# Nanobody mutants against an ATP-cone domain-containing protein

Target sequence: MPKTVIKKDGRKEPFIKEKIVVSAVKSGASVEVARDIAEKIEEHPKDEIKTLWIRKQVSDELKLHNPDWLKRWYSYDKNVKRLHKYGY

Starting nanobody, numbered sequentially along its chain: EVQLVESGGGLVQAGGSLGLSCSASGLTFSSSIFGWYRQAPGKQREFVARIYKRGTTAYADTVKGRFTISRDNAKNTVYLQMNSLKPEDTAVYYCSSEDPSYTYYWGQGTLVTVSS

The predicted pose of the binder on its target:
């Protein structure tokens, strides 16, 4: 199970699955779907995972549910999270 | 060894219904994520439906409202109920599972033919 997230610049922070839940909900997912996505990532067997890998997994899951959620995910990722450095 | 075996495919008239089954072995069924994909001749394989271990589902837009994915953990079986079938639903249907390492496993496929 992941314990550490490696940021794009190489910094390390604790893995917090609720950051994934919040990001998915803001993209339009229900809480139940967002928790299933976060749980899937949490069950990954590695101790350390990269932020970019997390982003890919979340976007891939959102696409399966609703293309509009994926569209909002990219808009949020580019304009809000990256500029404010919140979430993953 | 993970094995996924589909059954229930066949010939059905447009507007009809058909139920597919996928029997799974060699995995921990209750903690696995399952899905259905399909491939028509000369086309790329496409997503149909997904079911998470707690029963949350996702569907391709082309099948929403007509198809229902379900699972029975006691029987280690995943189902796809297909209603209001159209000729464009004609394809080989594949059961899939995904493990926590993001490895996909695939069944052999079952052919569904929808005639007008």

Nothing here is measured: all structures and binding effects are computational predictions.

## Glycine in place of Tyr102

What happens without the binder's Tyr102, a CDR3 residue resting against the target's Lys40, Trp53 and Gln57?

The modelled interface improves, and this mutant becomes the template. Gly102 makes no lasting contact, but neighbouring Ser101 now meets the target's Pro45. Glycine's flexibility may let the loop settle more comfortably.

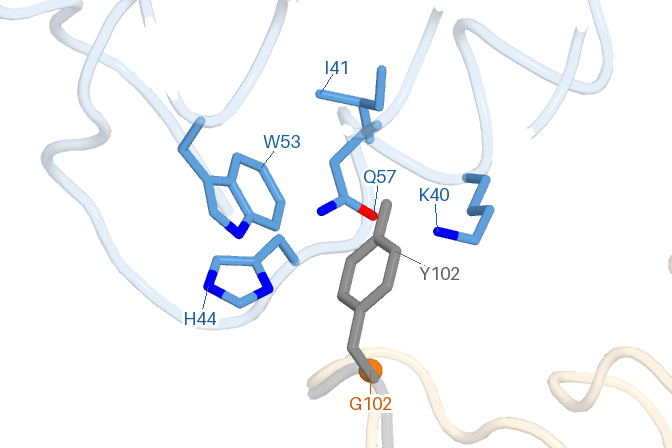
Glycine in place of Tyr102 near the target's Lys40, Trp53 and Gln57, with the old side chain gray, the new residue orange and target residues blue. These views use one predicted model apiece and draw its polar contacts as dashes; some don't hold up in repeat predictions, and the text doesn't count them.

## Asparagine in place of Tyr52, glutamate in place of Arg54

In CDR2, Tyr52 lies against the target's Asp36, Glu61 and His65, hydrogen-bonding to the last two, while Arg54 forms a salt bridge with Glu39. What follows from swapping both?

The modelled interface deteriorates sharply, and no reliable binding pose emerges. Losing the ring and bringing a negative charge to an acidic surface could each be responsible.

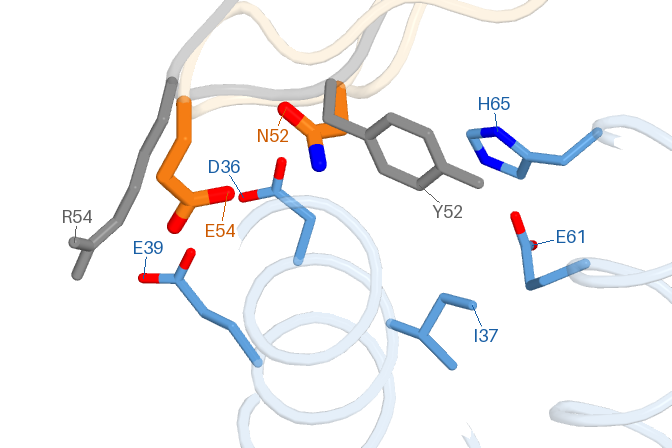
Asparagine in place of Tyr52 and glutamate in place of Arg54, overlaid on the template's pose near the target's Asp36, Glu39, Glu61 and His65.

## Asparagine in place of Ser32, isoleucine in place of Tyr59

Ser32 in CDR1 has no stable target contact, and Tyr59 in CDR2 only grazes the target's Leu64. Do swaps here matter?

They do: the modelled interface improves, and the template takes both. The new residues touch no more than the old, while the binder's Lys53 loses its salt bridge to Glu39 and Pro100 eases off the target's Glu43. These contacts leave the gain unexplained.

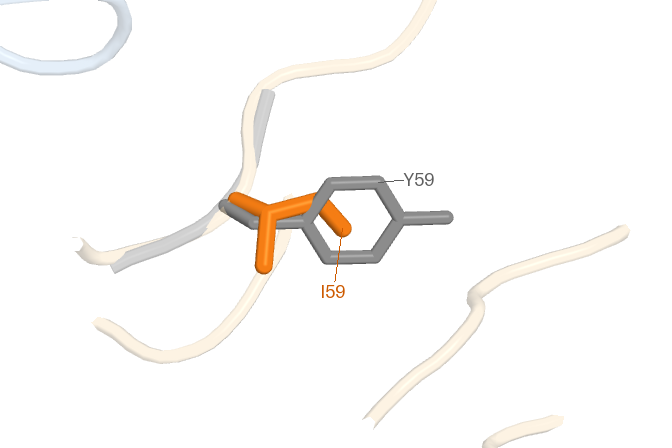
Isoleucine in place of Tyr59, with no target residue near enough to draw.

## Histidine in place of Arg54, leucine in place of Ala58

How does CDR2 take changes to Arg54, paired with the target's Glu39, and Ala58, nestled against its Leu64 and His65?

The modelled interface deteriorates. His54 offers Glu39 a hydrogen bond instead of a salt bridge, Leu58 keeps alanine's partners, and Pro100 returns to Glu43. Weaker charge pairing or crowding at 58 may be the cost.

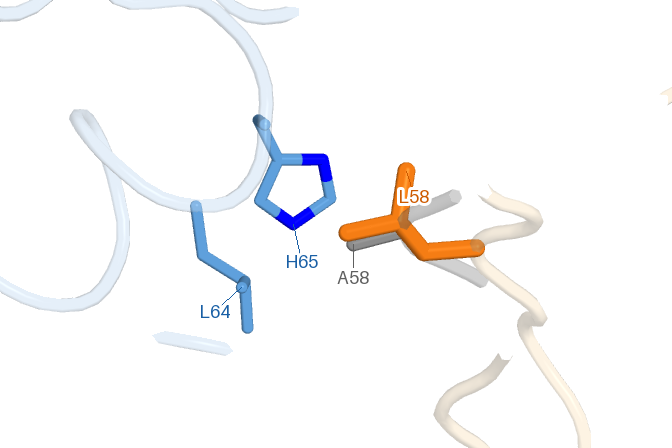
Leucine in place of Ala58 beside the target's Leu64 and His65.

## Phenylalanine in place of Tyr52, valine in place of Thr56

The binder's Tyr52 hydrogen-bonds to Glu61 and His65, and its Thr56, also in CDR2, touches Glu32 and hydrogen-bonds to Asp36. What if both lose their hydroxyls?

A large deterioration of the modelled interface follows. Phe52 and Val56 keep their packing and add the target's Ile37 and Val33, respectively, but the hydrogen bonds vanish. Shape alone seems insufficient among these polar groups, though neither swap can be singled out.

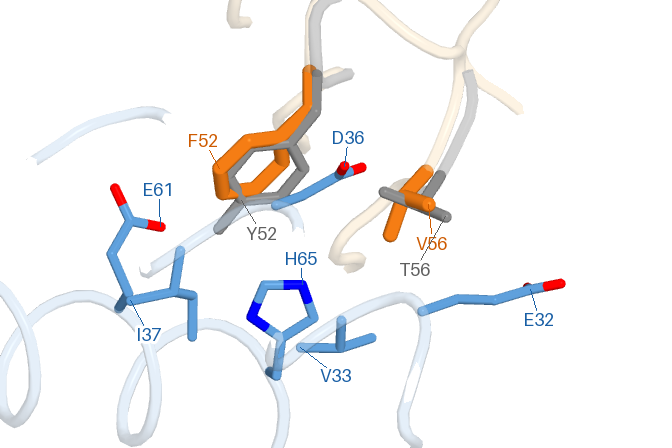
Phenylalanine in place of Tyr52 and valine in place of Thr56 among the target's Val33, Asp36, Ile37, Glu61 and His65.

## Threonine in place of Ser31, serine in place of Lys53

Ser31 in CDR1 holds no regular contact, whereas Lys53 in CDR2 leans on the target's Glu39 and forms a salt bridge with Glu43. How does a mutant of both fare?

Its modelled interface deteriorates. Thr31 brushes Glu43 and Pro100 settles against it, but Ser53 loses touch with the target. The missing charge pair is the likelier cause.

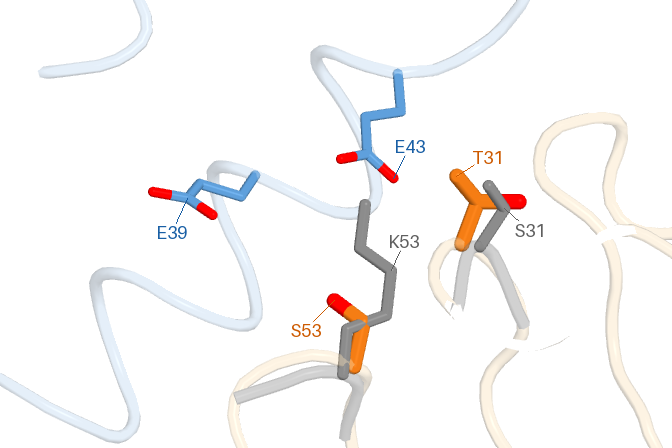
Threonine in place of Ser31 and serine in place of Lys53 near the target's Glu39 and Glu43.

## Tryptophan in place of Tyr52

What does a larger ring do where the binder's Tyr52 meets Asp36 and hydrogen-bonds to Glu61 and His65?

The modelled interface deteriorates markedly. Trp52 touches all three target residues but makes neither hydrogen bond, suggesting that the site needs tyrosine's precisely placed hydroxyl as well as a ring.

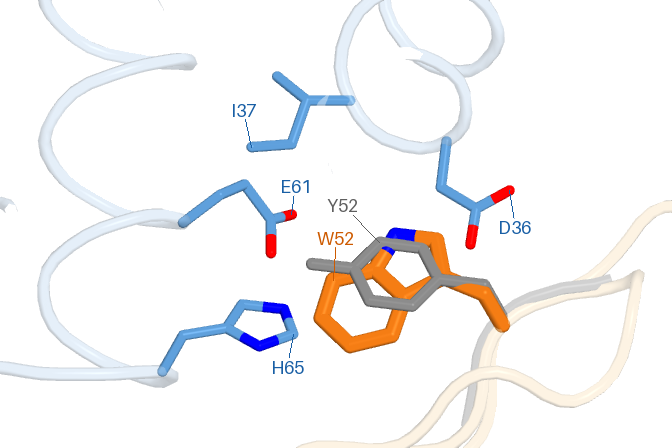
Tryptophan in place of Tyr52 beside the target's Asp36, Ile37, Glu61 and His65.

## Glycine in place of Arg50

Arg50 in CDR2 pairs with the target's Glu61 and rests on Leu64, but also sits near the like-charged Lys40. Does removing its side chain help or hurt?

It hurts: the modelled interface deteriorates steeply. Gly50 keeps no contact, so the salt bridge and packing apparently outweigh any repulsion.

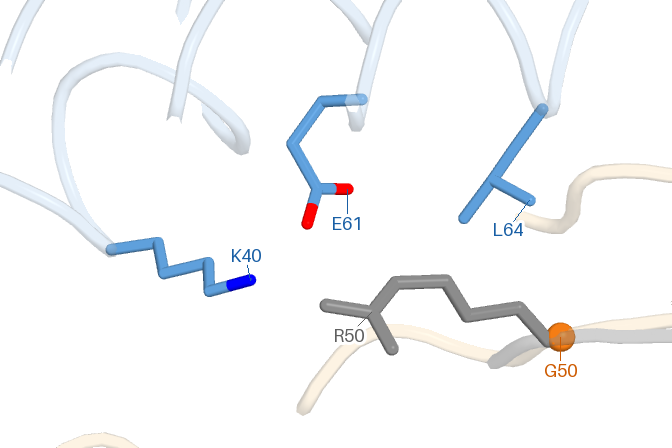
Glycine in place of Arg50 near the target's Lys40, Glu61 and Leu64.

## Isoleucine in place of Thr56, alanine in place of Ser101

The binder's Thr56 touches Glu32 and hydrogen-bonds to Asp36, and its Ser101 lies against Pro45. What comes of making both nonpolar?

With these swaps the modelled interface deteriorates. Both keep their packing partners, but Ile56 cannot hydrogen-bond to Asp36, which probably leaves that carboxylate less well satisfied.

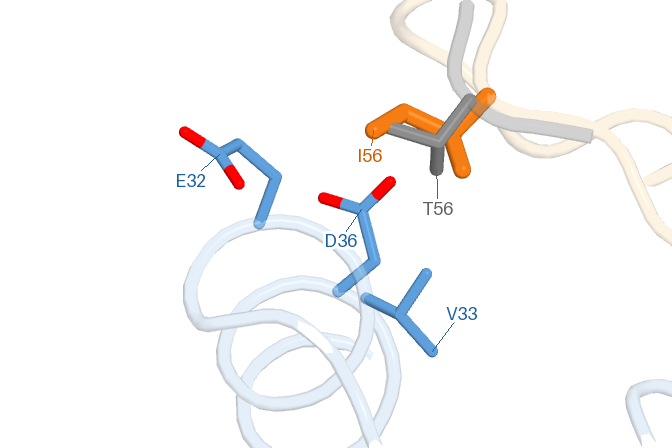
Isoleucine in place of Thr56 beside the target's Glu32, Val33 and Asp36.

## Serine in place of Thr56, asparagine in place of Pro100

What about trimming Thr56, which contacts the target's Glu32 and Asp36, while replacing Pro100, a CDR3 residue skimming its Glu43, His44 and Pro45?

The modelled interface improves, and both swaps enter the template. Ser56 touches Val33 and keeps the hydrogen bond to Asp36, adding another involving the backbone. Asn100 lies against Glu43 and makes a backbone hydrogen bond with His44, although Ser101 leaves Pro45. Either new bond could account for the gain.

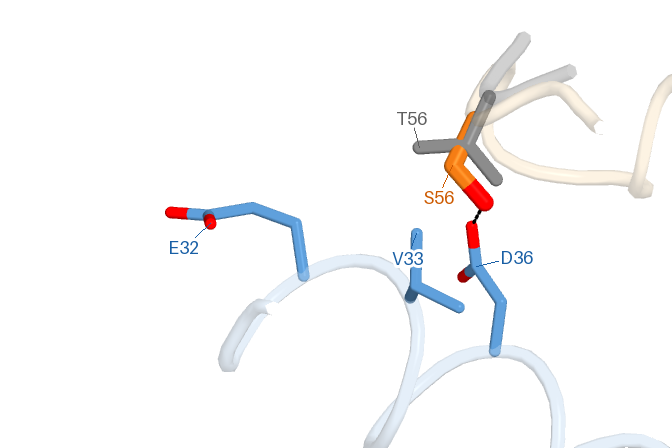
Serine in place of Thr56 beside the target's Glu32, Val33 and Asp36.

## Leucine in place of Ile33, asparagine in place of Ser56

Ile33 in CDR1 presses on the target's Lys40, while Ser56 touches Val33 and bonds twice to Asp36. What do two conservative swaps bring?

They bring a deterioration of the modelled interface. Leu33 still meets Lys40, and Asn56 still hydrogen-bonds to Asp36, but the backbone bond and Val33 contact disappear. Elsewhere, the binder's Arg54 stops packing against Glu39 and Ser101 regains Pro45. Asparagine may be too large here, though leucine could share the blame.

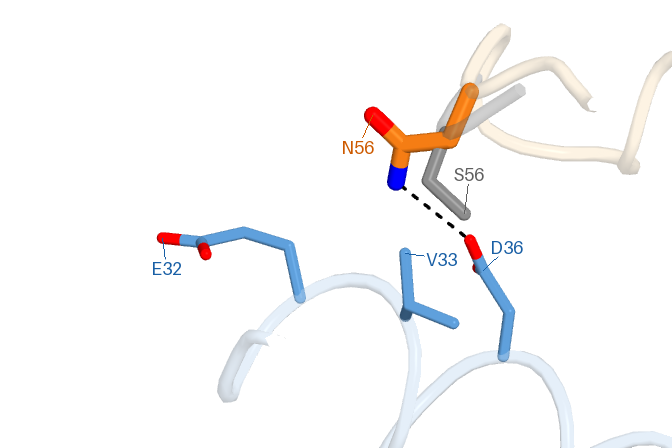
Asparagine in place of Ser56 beside the target's Glu32, Val33 and Asp36.

## Valine in place of Ser56, isoleucine in place of Thr57

In CDR2, Ser56 hydrogen-bonds to the target's Asp36, and Thr57 makes a backbone hydrogen bond with His65. How do hydrophobic replacements behave?

The modelled interface deteriorates badly. Val56 touches Val33 and Asp36 without hydrogen bonding, and Ile57 merely grazes His65. The loop probably suffers from losing polar anchors to both target residues at once.

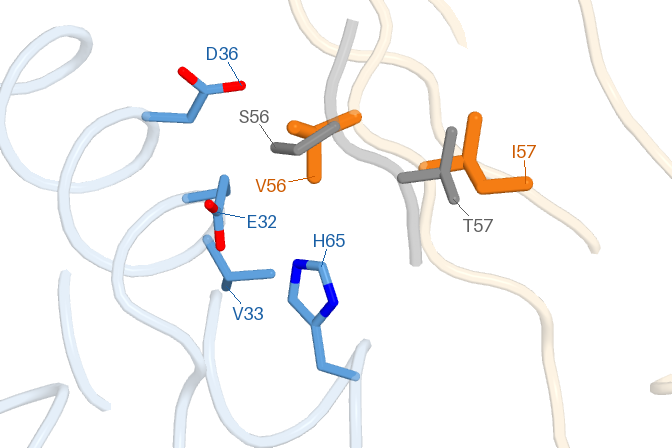
Valine in place of Ser56 and isoleucine in place of Thr57 near the target's Val33, Asp36 and His65.

## Lysine in place of Tyr52

The binder's Tyr52 now contacts Asp36, Ile37, Glu61 and His65, hydrogen-bonding to the last two. What does a positive charge do among these acids?

Severe deterioration of the modelled interface results, with no dependable pose. A flexible lysine presumably cannot reproduce the ring's packing and the hydroxyl's geometry.

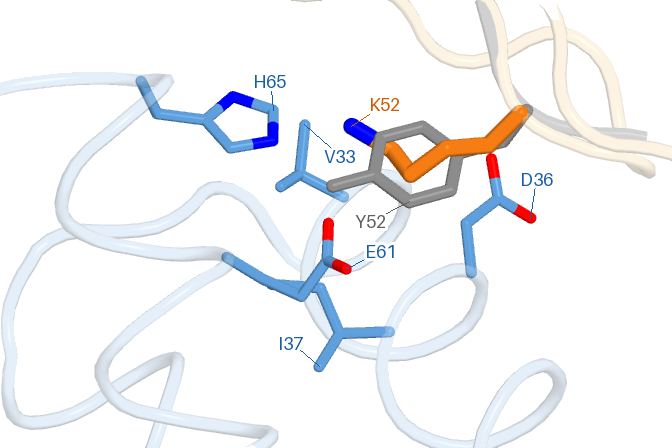
Lysine in place of Tyr52, overlaid on the template's pose near the target's Asp36, Ile37, Glu61 and His65.

## Serine in place of Lys53

What is the effect of this swap alone, now that the binder's Lys53 contacts the target only through its salt bridge to Glu43?

The modelled interface deteriorates greatly. Short, uncharged Ser53 finds no partner, pointing to that charge pair as an important anchor.

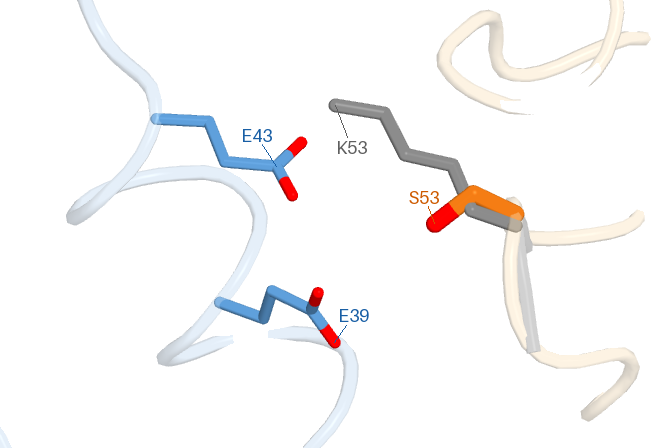
Serine in place of Lys53 near the target's Glu39 and Glu43.

## Threonine in place of Ala58

The binder's Ala58 sits against the target's Leu64 and His65. How does a branched, polar side chain fit?

The modelled interface deteriorates substantially. Thr58 keeps both contacts and adds a hydrogen bond to His65. However, the binder's Ser56 loses its backbone bond with Asp36, and its framework Lys64 loses a hydrogen bond to the backbone of His65. The extra bulk likely displaces the loop.

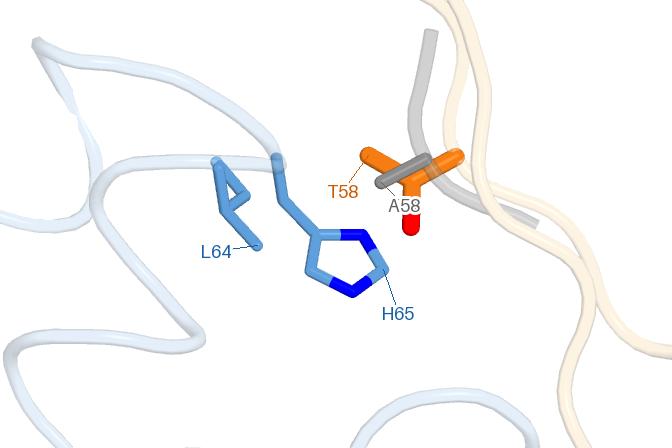
Threonine in place of Ala58 beside the target's Leu64 and His65.

## Leucine in place of Ala58

And what does leucine alone do where the binder's Ala58 meets Leu64 and His65?

Here too the modelled interface deteriorates heavily. Leu58 retains both partners, but the same Ser56 and Lys64 bonds disappear from the binder. Since polar and nonpolar replacements do similar damage, size is the probable problem.

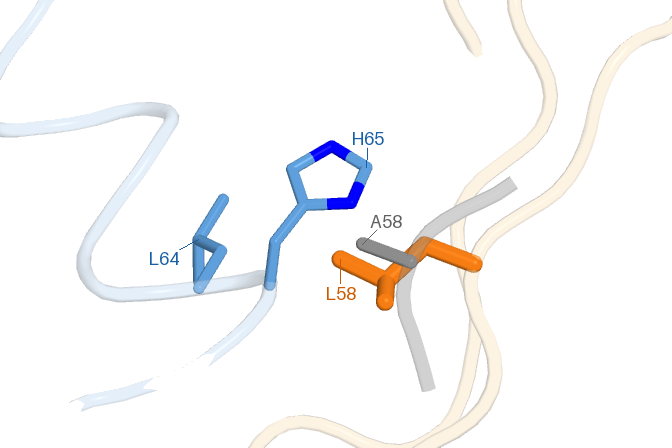
Leucine in place of Ala58 next to the target's Leu64 and His65.

## Lysine in place of Arg50, serine in place of Gly55

Arg50 pairs with the target's Glu61 and rests on Leu64, while Gly55, also in CDR2, just brushes Asp36. What does swapping both do?

This mutant's modelled interface deteriorates. Lys50 keeps the salt bridge and stays near Lys40 but no longer packs against Leu64, and Ser55 has no persistent contact. Arginine's broad tip may matter, or the turn may need glycine's flexibility.

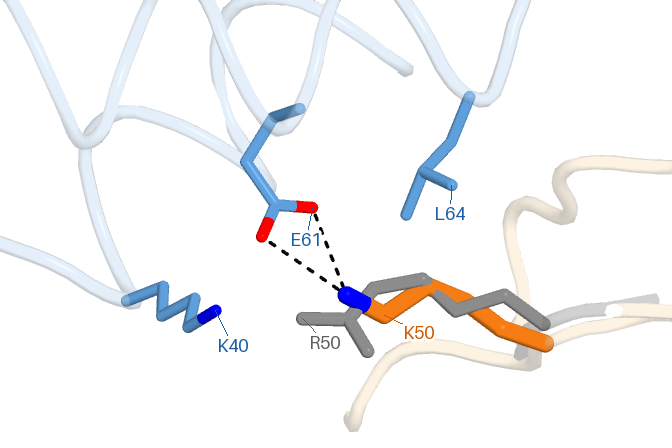
Lysine in place of Arg50 near the target's Lys40, Glu61 and Leu64.

## The best design and what the target wants

The best design carries asparagine in place of Ser32, serine in place of Thr56, isoleucine in place of Tyr59, asparagine in place of Pro100 and glycine in place of Tyr102. Its modelled interface is confidently predicted and improves greatly on the start.

Final sequence: EVQLVESGGGLVQAGGSLGLSCSASGLTFSSNIFGWYRQAPGKQREFVARIYKRGSTAIADTVKGRFTISRDNAKNTVYLQMNSLKPEDTAVYYCSSEDNSGTYYWGQGTLVTVSS

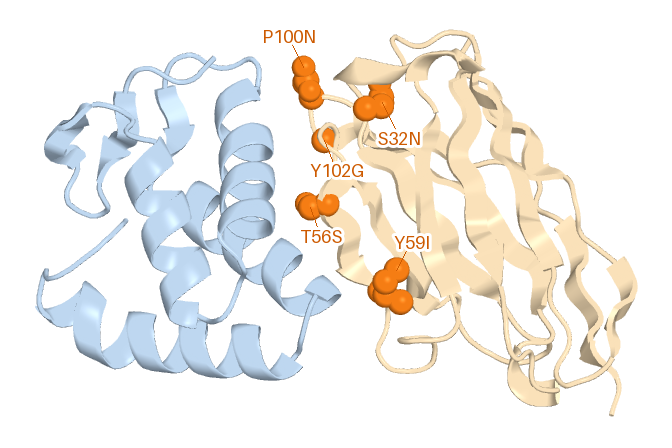
The final complex, with the target pale blue, the binder pale orange and side chains that differ from the start as orange spheres.

The predictions favor a binder that grips this acidic, largely helical surface mainly through CDR2. Tyr52 is central, with its ring against the target and its hydroxyl bonding to Glu61 and His65. Around it, the binder's Arg50, Lys53 and Arg54 supply positive partners for Glu61, Glu43 and Glu39, though Arg54 is never swapped alone. Position 56 does best with a small hydroxyl side chain facing Asp36, and position 58 with alanine, which leaves room for neighbouring hydrogen bonds.

Outside CDR2, the binder's Ile33 and Glu98 meet Lys40, and its Phe47 rests on Leu64. In CDR3, the predictions favor glycine at 102 and, alongside Ser56, asparagine at 100. They disfavor replacing Tyr52, removing CDR2's positive charges, putting hydrophobic side chains at 56 and adding bulk at 58.